Client: The target is cytochrome c553 from Simiduia aestuariiviva, possibly just one domain of it: MQAPALAGQSATYLARQLNYFKSGIRGGDQSDTLAQQMRAMAGILPSEAAVQSVSLFLANLPRTQPAVTISGDADKGYKLYNMKCGACHGPNGQGNEALKAPALAGVGDAYLARQFTLFKTGARGSHPEDKPGRQMKMMSTHLSNDDLRDVLAYINTIGR

The starting design is a 63-residue minibinder: GEEEEEELSEEEMEELKEIMRKIVKKLEELEEARKKGSSPEEIEKIKREVEGYIEEFYKYFPA

This is the structural model for those sequences.
Amino acid sequence: MQAPALAGQSATYLARQLNYFKSGIRGGDQSDTLAQQMRAMAGILPSEAAVQSVSLFLANLPRTQPAVTISGDADKGYKLYNMKCGACHGPNGQGNEALKAPALAGVGDAYLARQFTLFKTGARGSHPEDKPGRQMKMMSTHLSNDDLRDVLAYINTIGR
Amino acid sequence: GEEEEEELSEEEMEELKEIMRKIVKKLEELEEARKKGSSPEEIEKIKREVEGYIEEFYKYFPA
């Protein structure tokens, strides 16, 4: 399974994603089985207060170090990251609350790669109400799969 | 490495849903303990119980 490391992620990002799962904005596409399963589990949360409590608890957990599963050229990745990603996700992959851009450092390269593919195919980021997701879908068209491996190799070097 | 199948059995899904219910209940207990001014030891015990359920949840999604 390609689960993200949620510990230490932005609480507001986590809450937004849980609410997207609950409403079907995320996980409504039949081609993403894991997201459909997450939608079912998010539906267990009975209120916005529960969403906020889970999100805050996860955000305050100590960060783990996810396994490195992707290889690439981190020097090329550094340049690509600064040109394509850093304006929104921060120069150190820390995220940006004002832009609704989550942290990328410490999340896990397998999860990030899968999400990027879902954005490229439109399985994620196509819903009209998911405006930050639509921006990521647009950006995903500017990176090849080889470019993505190099960017992820660079991201794997951050946050240590 | 390409990863395993993403699918969870219906039984595994029900186990995950039950774990989520326990997490929600324990977080409510944590909130109430904080409002009552419970001891730091009692609050920490509840937090560790929530962490334990989160670890159980992640066993279905190995990193």
């Amino acid at each position: 399974m390609q689960a993200p490391a949620l510990a230490g992620q932005s609480a507001t990002y986590l809450a937004r994603q849980l609410n997207y799962f609950k409403s079907g904005i995320r996980g409504g596409d039949q081609s993403d089985t894991l997201a459909q399963q997450m939608r079912a589990m998010a539906g267990i949360l009975p209120s916005e207060a529960a969403v906020q409590s889970v999100s805050l608890f996860l955000a305050n957990l100590p960060r783990t170090q996810p396994a490195v599963t992707i290889s690439g050229d981190a020097d090329k990745g550094y340049k690509l990251y600064n040109m394509k990603c850093g304006a929104c996700h921060g120069p150190n992959g820390q995220g940006n609350e004002a832009l609704k851009a989550p942290a990328l450092a410490g999340v896990g390269d397998a999860y990030l790669a899968r999400q990027f593919t879902l954005f490229k195919t439109g399985a994620r980021g196509s819903h009209p109400e998911d405006k930050p997701g639509r921006q990521m879908k647009m950006m995903s068209t500017h990176l090849s799969n080889d470019d993505l491996r190099d960017v992820l190799a660079y991201i794997n070097t951050i946050g240590r | 490495g390409e990863e395993e199948e993403e699918e969870l059995s219906e039984e595994e899904m029900e186990e995950l849903k039950e774990i989520m219910r326990k997490i929600v209940k324990k977080l409510e207990e944590l909130e109430e303990a904080r409002k009552k001014g419970s001891s730091p030891e009692e609050i920490e015990k509840i937090k560790r119980e929530v962490e334990g359920y989160i670890e159980e949840f992640y066993k279905y999604f190995p990193a």

Where does it sit?

Consultant: Its first helix lies along the target's Gln37, Met41, Ile44, Leu45 and Pro46, and both its helices gather around the target's Phe57, making a largely hydrophobic interface. All structures and binding changes here are computed predictions, with nothing measured in a lab.

Client: Taking that design as the baseline, what does swapping its Glu14 to Ala do?

Consultant: It is predicted to be harmless, with no gain, so the baseline stays. Neither side chain at this first-helix position makes lasting contact with the target.

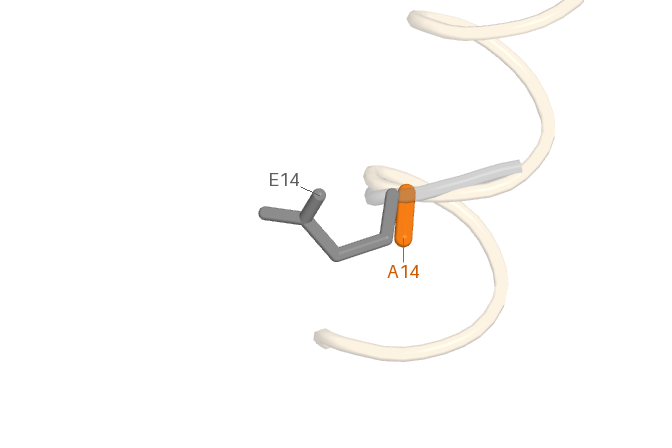
Glu14 to Ala, with the old side chain gray and the new one orange; target residues, blue in close-ups, are too distant to appear here. The close-ups each come from a single predicted structure, whose polar contacts are dashed; the description keeps to bonds found in a majority of the models.

Client: And Leu16 to Phe, in the same helix?

Consultant: That is expected to reduce affinity, and is dropped. Leucine rests against the target's Met41, whereas phenylalanine yields no reliable pose. The rigid ring may be too bulky there.

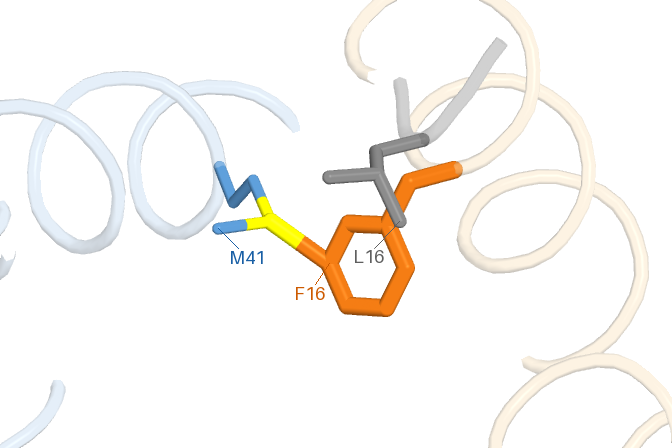
Leu16 to Phe, beside the target's Met41.

Client: What about Gly1 to Tyr with Glu51 to Trp?

Consultant: The pair makes a poorer predicted binder. Gly1 has no steady partner, but Glu51, in the second helix, lies against the target's Phe57 and Leu61. Tryptophan might crowd them, though the new pose is too uncertain to assign blame.

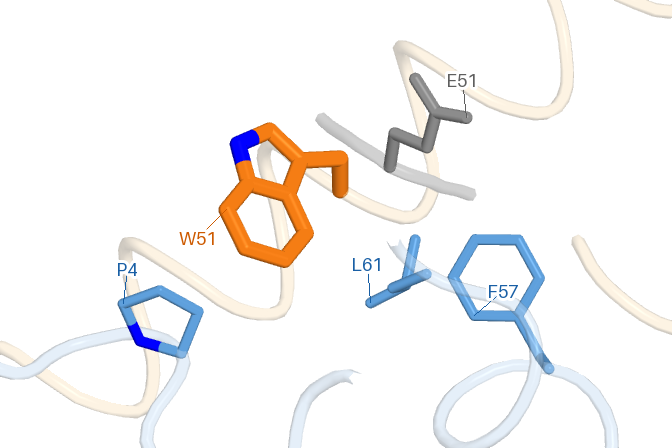
Glu51 to Trp, with the target's Pro4, Phe57 and Leu61.

Client: Pro62 to Leu, in the tail?

Consultant: It is predicted to be harmful. Proline only grazes the target's Met1, so its contacts hardly explain why the leucine version has no dependable placement.

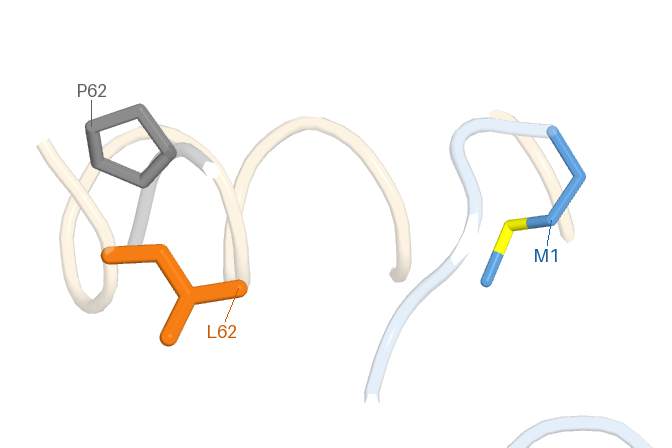
Pro62 to Leu, near the target's Met1.

Client: How does Glu6 to Arg fare alongside Phe61 to Glu?

Consultant: Expected affinity falls, and the baseline stays. Glu6 brushes the target's Leu34 and Gln37, while Phe61 leans on its Ala3. Trading a hydrophobic ring for a charge could be costly, but with two swaps and an unresolved pose, that is conjecture.

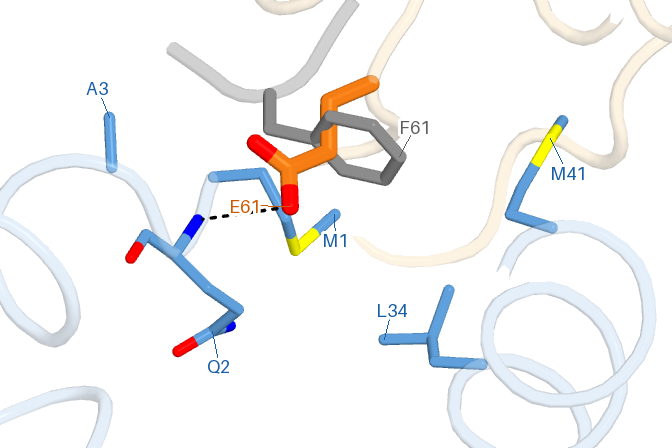
Phe61 to Glu, with the target's Ala3, Leu34 and Met41.

Client: Suppose the first helix takes Arg21 to Leu and Leu27 to Arg.

Consultant: This gives a poorer predicted binder, with no trustworthy pose. In the baseline, Arg21 touches the target's Ile44, and Leu27 nestles against its Ser53, Val54 and Phe57. Burying a charge in that mostly nonpolar patch is a plausible, unproven cause.

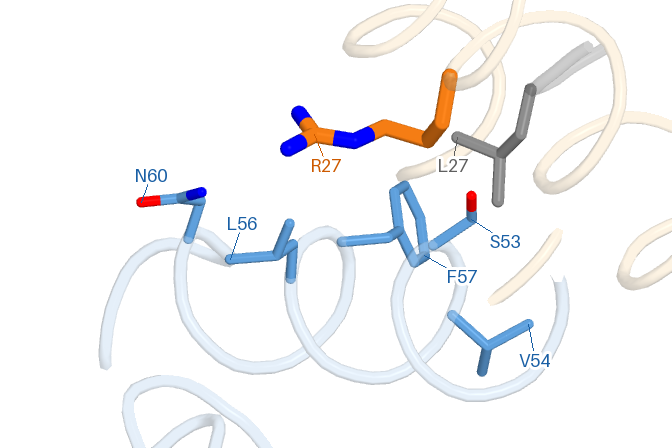
Leu27 to Arg, by the target's Ser53, Val54 and Phe57.

Client: What comes of Glu5 to Asn, Ile43 to Val and Ala63 to Phe?

Consultant: Together they are expected to enhance affinity, and all enter the baseline. None of the old residues holds the target steadily. Now the binder shifts, Asn5 meets the target's Leu34, and the terminal Phe63 reaches its Leu34, Met38 and Tyr111, while Val43 stays clear. Extra hydrophobic burial may help, though no single swap can claim the credit.

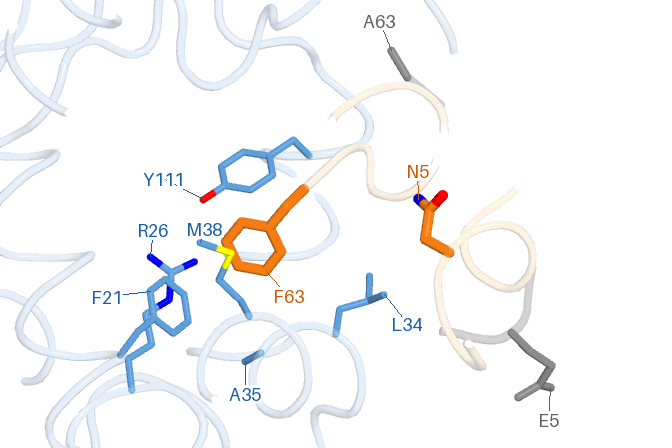
Ala63 to Phe and Glu5 to Asn, with the old binder overlaid on the new pose, near the target's Leu34, Met38 and Tyr111.

Client: And Tyr60 to Arg with Pro62 to Gln?

Consultant: They are predicted to be helpful, and both are carried forward. Position 60 has no steady partner before or after, and Gln62 merely skims the target's Leu34. Elsewhere, the binder's Leu8 gains a backbone hydrogen bond to the target's Gln37, and its Lys17 and Met20 reach the target's Met41, so the benefit may be indirect.

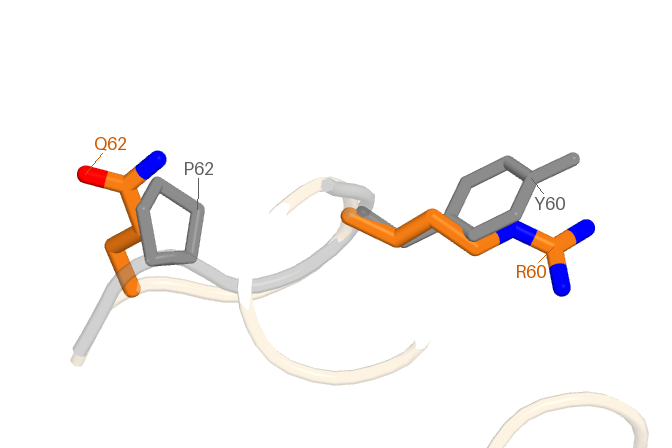
Pro62 to Gln and Tyr60 to Arg, with no target residue near enough to show.

Client: How about Met20 to Phe, Tyr58 to Phe and Phe63 to Pro?

Consultant: The combination is expected to reduce affinity and is set aside. Phe20 keeps methionine's partners, while position 58 loses its hydrogen bond to the backbone of the target's Ala5. Pro63 trades several glancing contacts for a backbone hydrogen bond to the target's Arg114. The binder's Leu8 loses its hydrogen bond too, but the swaps' effects cannot be separated here.

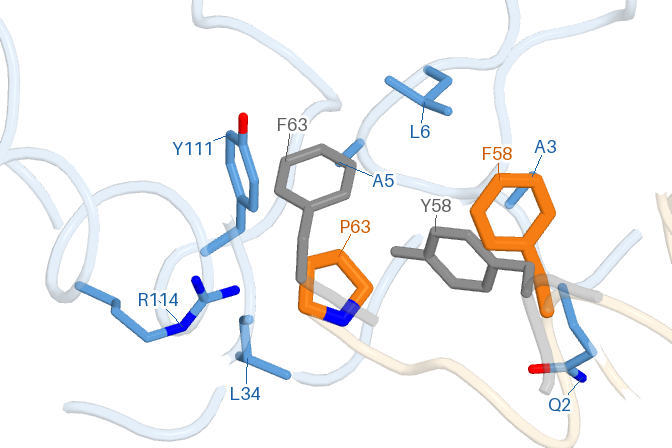
Tyr58 to Phe and Phe63 to Pro, with the target's Ala5, Leu6 and Arg114.

Client: What if the round has Met20 to Gln, Glu51 to Pro and Phe63 to Asn?

Consultant: That is a far poorer predicted binder, with no credible placement. Met20 normally sits against the target's Met41, Ile44 and Leu45, which probably suit a polar amide badly. Proline could also disrupt the second helix beside the target's Phe57, and Asn63 removes a hydrophobic ring.

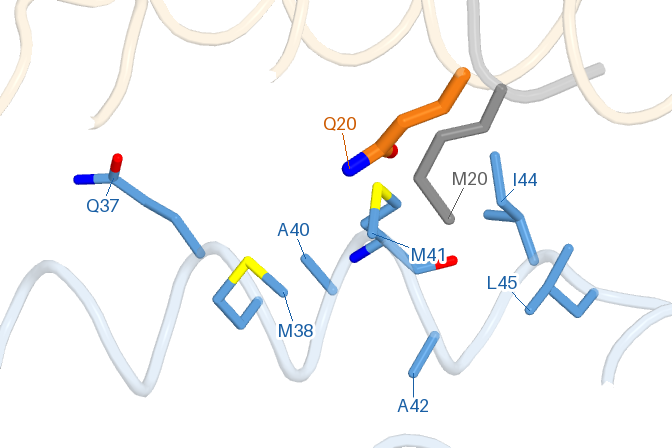
Met20 to Gln, facing the target's Met41, Ile44 and Leu45.

Client: Leu16 to Gln, Val24 to Ala and Phe63 to Leu?

Consultant: Expected affinity drops sharply, so the baseline holds. Gln16 still touches the target's Met41 and Ala24 its Pro46, but one is more polar and the other smaller than before. Leu63 settles among the target's Leu6, Leu18, Phe21 and Met38. However, the binder moves, and its Leu27 and Leu30 leave the target's Phe57, which may outweigh the tail's gains.

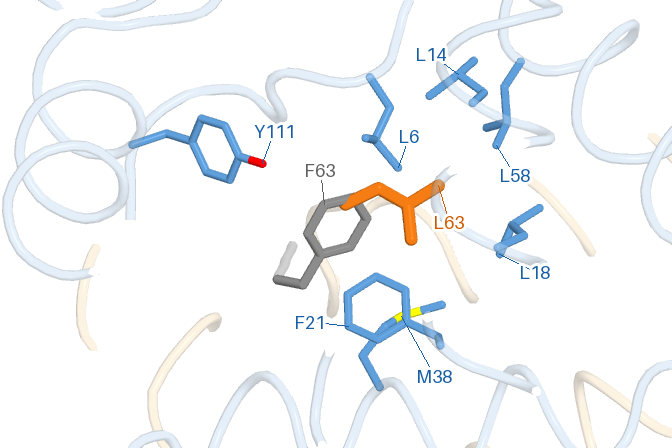
Phe63 to Leu, with the old binder overlaid on the new pose, among the target's Leu6, Leu18, Phe21 and Met38.

Client: What does Met20 to Phe do alone?

Consultant: It is predicted to be harmful. The ring keeps the target's Met41, Ile44 and Leu45 as partners, but the binder's Val24 leaves the target's Pro46 and the Leu8 hydrogen bond disappears. Flexible methionine may let its neighbors seat better.

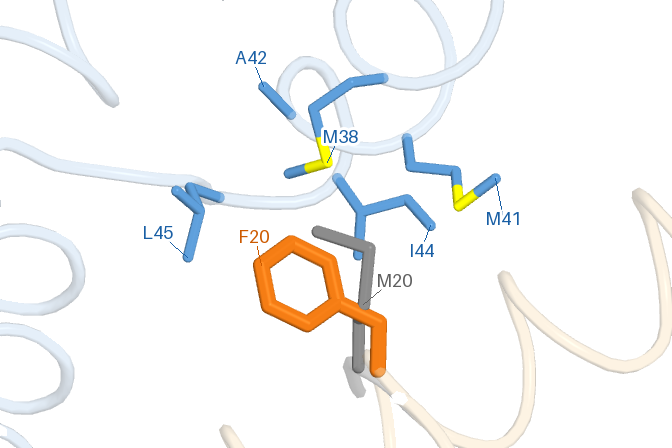
Met20 to Phe, against the target's Met41, Ile44 and Leu45.

Client: And Asn5 to Ala with Leu27 to Phe?

Consultant: They are expected to reduce affinity greatly. Ala5 touches the target's Leu34, which Asn5 no longer does in this baseline. Phe27 keeps the target's Ser53 and Val54 but loses its Phe57, as does the binder's Leu30. The larger ring may pry this patch apart, though it is not tested alone.

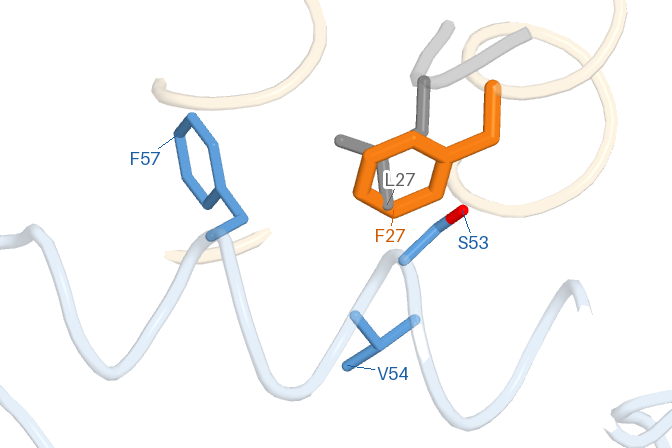
Leu27 to Phe, beside the target's Ser53, Val54 and Phe57.

Client: What about Tyr58 to Phe by itself?

Consultant: It makes a better predicted binder and becomes the baseline. Tyrosine lies along the target's Ala3 to Leu6, hydrogen bonding to the Ala5 backbone. Phenylalanine gives up that bond, keeps the target's Pro4 and reaches its Val54 and Leu58. Losing the hydroxyl seems to let the ring enter more hydrophobic surroundings. The earlier round containing this swap evidently masked its benefit.

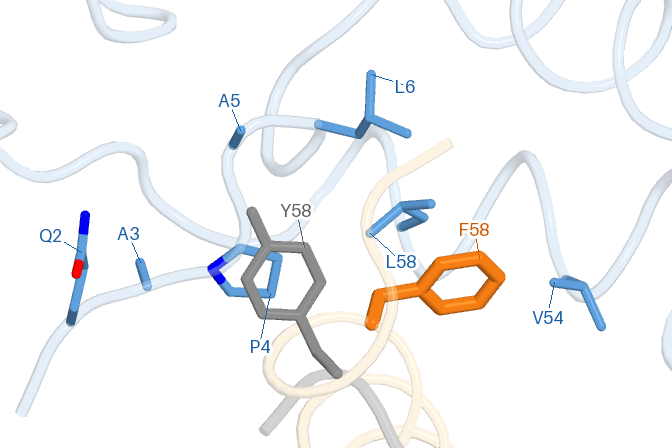
Tyr58 to Phe, with the target's Pro4, Ala5, Val54 and Leu58.

Client: Then Glu7 to Pro with Glu11 to Lys?

Consultant: Predicted affinity is essentially unchanged, and neither is kept. Either residue at loop position 7 touches the target's Thr33, and position 11, in the first helix, stays out of contact. The binder's Phe63 loses a backbone hydrogen bond to the target's Arg26 at no apparent net cost.

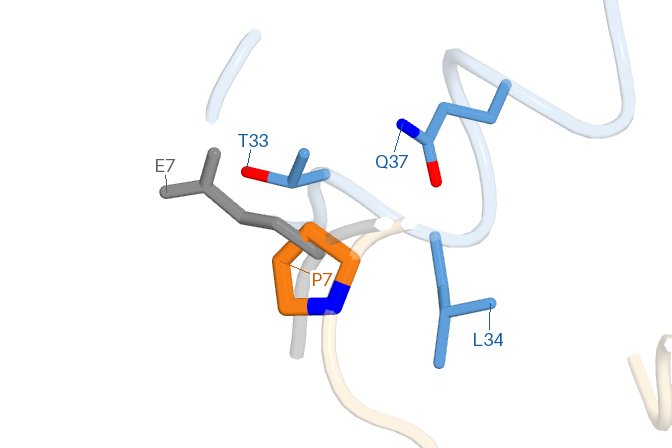
Glu7 to Pro, near the target's Thr33, Leu34 and Gln37.

Client: How do Met20 to Phe, Leu27 to Val and Val50 to Ala combine?

Consultant: They are predicted to be harmless but no better, so the baseline stands. Phe20 adds the target's Met41, which Met20 now misses, and the smaller Val27 and Ala50 both retain its Phe57. The pose shifts, giving the binder's Glu31 a hydrogen bond to the target's Ser53 while the one from Leu8 breaks. Gains and losses may cancel.

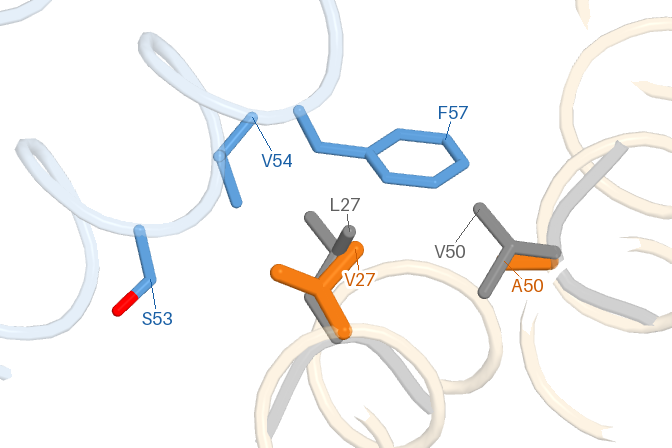
Leu27 to Val and Val50 to Ala, with the old binder overlaid on the new pose, by the target's Ser53, Val54 and Phe57.

Client: And Met20 to Phe alone, on this baseline?

Consultant: It is expected to reduce affinity. The ring reaches the target's Met41, but the binder's Val24 comes away from the target's Leu45 and Pro46. Perhaps the smaller side chains in the previous round help the binder accommodate it.

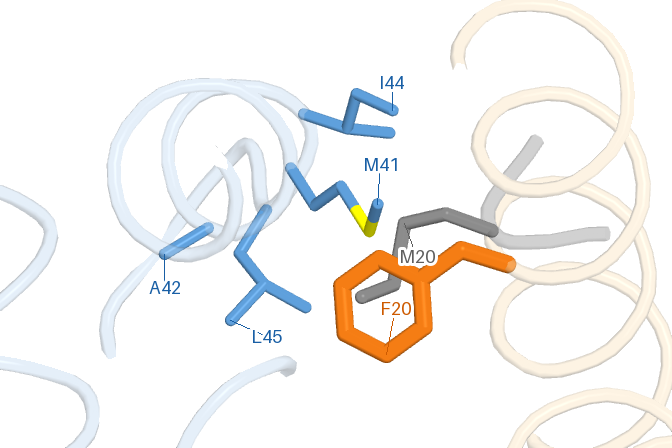
Met20 to Phe, with the target's Met41, Ile44 and Leu45.

Client: What about Glu3 to Pro, Met20 to Phe and Lys47 to Arg?

Consultant: The result is a poorer predicted binder. Loop position 3 stays off the target, and Arg47 rests on the target's Phe57 as lysine does. The other contact changes mirror those of Phe20 alone, making it the likely cause.

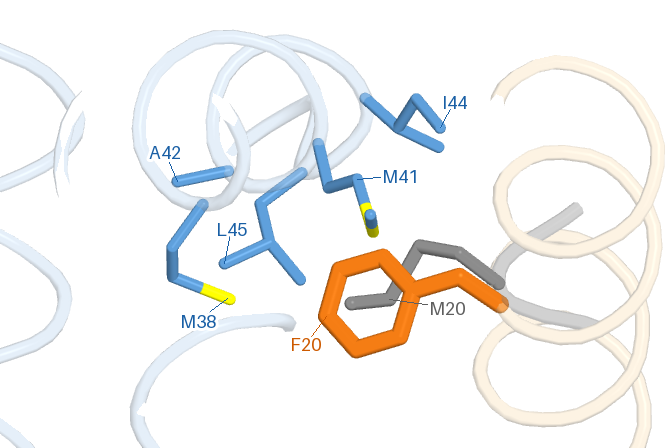
Met20 to Phe, near the target's Met38, Met41, Ile44 and Leu45.

Client: Which design comes out best overall?

Consultant: The one carrying Glu5 to Asn, Ile43 to Val, Tyr58 to Phe, Tyr60 to Arg, Pro62 to Gln and Ala63 to Phe. It is a far better predicted binder than the start, with a confidently modelled interface: GEEENEELSEEEMEELKEIMRKIVKKLEELEEARKKGSSPEEVEKIKREVEGYIEEFFKRFQF

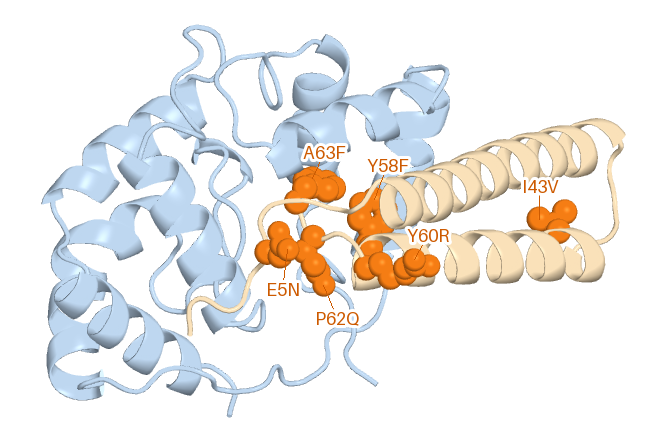
The final complex, with the target pale blue, the binder pale orange and the side chains that differ from the start as orange spheres.

Client: So what does this target want from a binder?

Consultant: The predictions favor well-fitted hydrophobic side chains. The binder's Leu16, Met20 and Val24 cover the target's stretch from Met41 to Pro46, while its Leu27, Leu30, Val50 and Ile54 surround the target's Phe57. At binder position 58, phenylalanine is preferred to tyrosine, against the target's Pro4, Val54 and Leu58.

In the tail, Phe61 covers the target's Leu34, Met38 and Met41, Gln62 hydrogen bonds to its Ala5 backbone, and Phe63 sits among its Leu6, Leu18, Phe21 and Met38, though their separate contributions are unknown.

The predictions argue against phenylalanine as a lone swap at binder positions 16 or 20. With less certainty, since these come in combinations, they disfavor polar residues at 16 and 20, bulk or charge at 27, charge at 61, and proline or tryptophan at 51.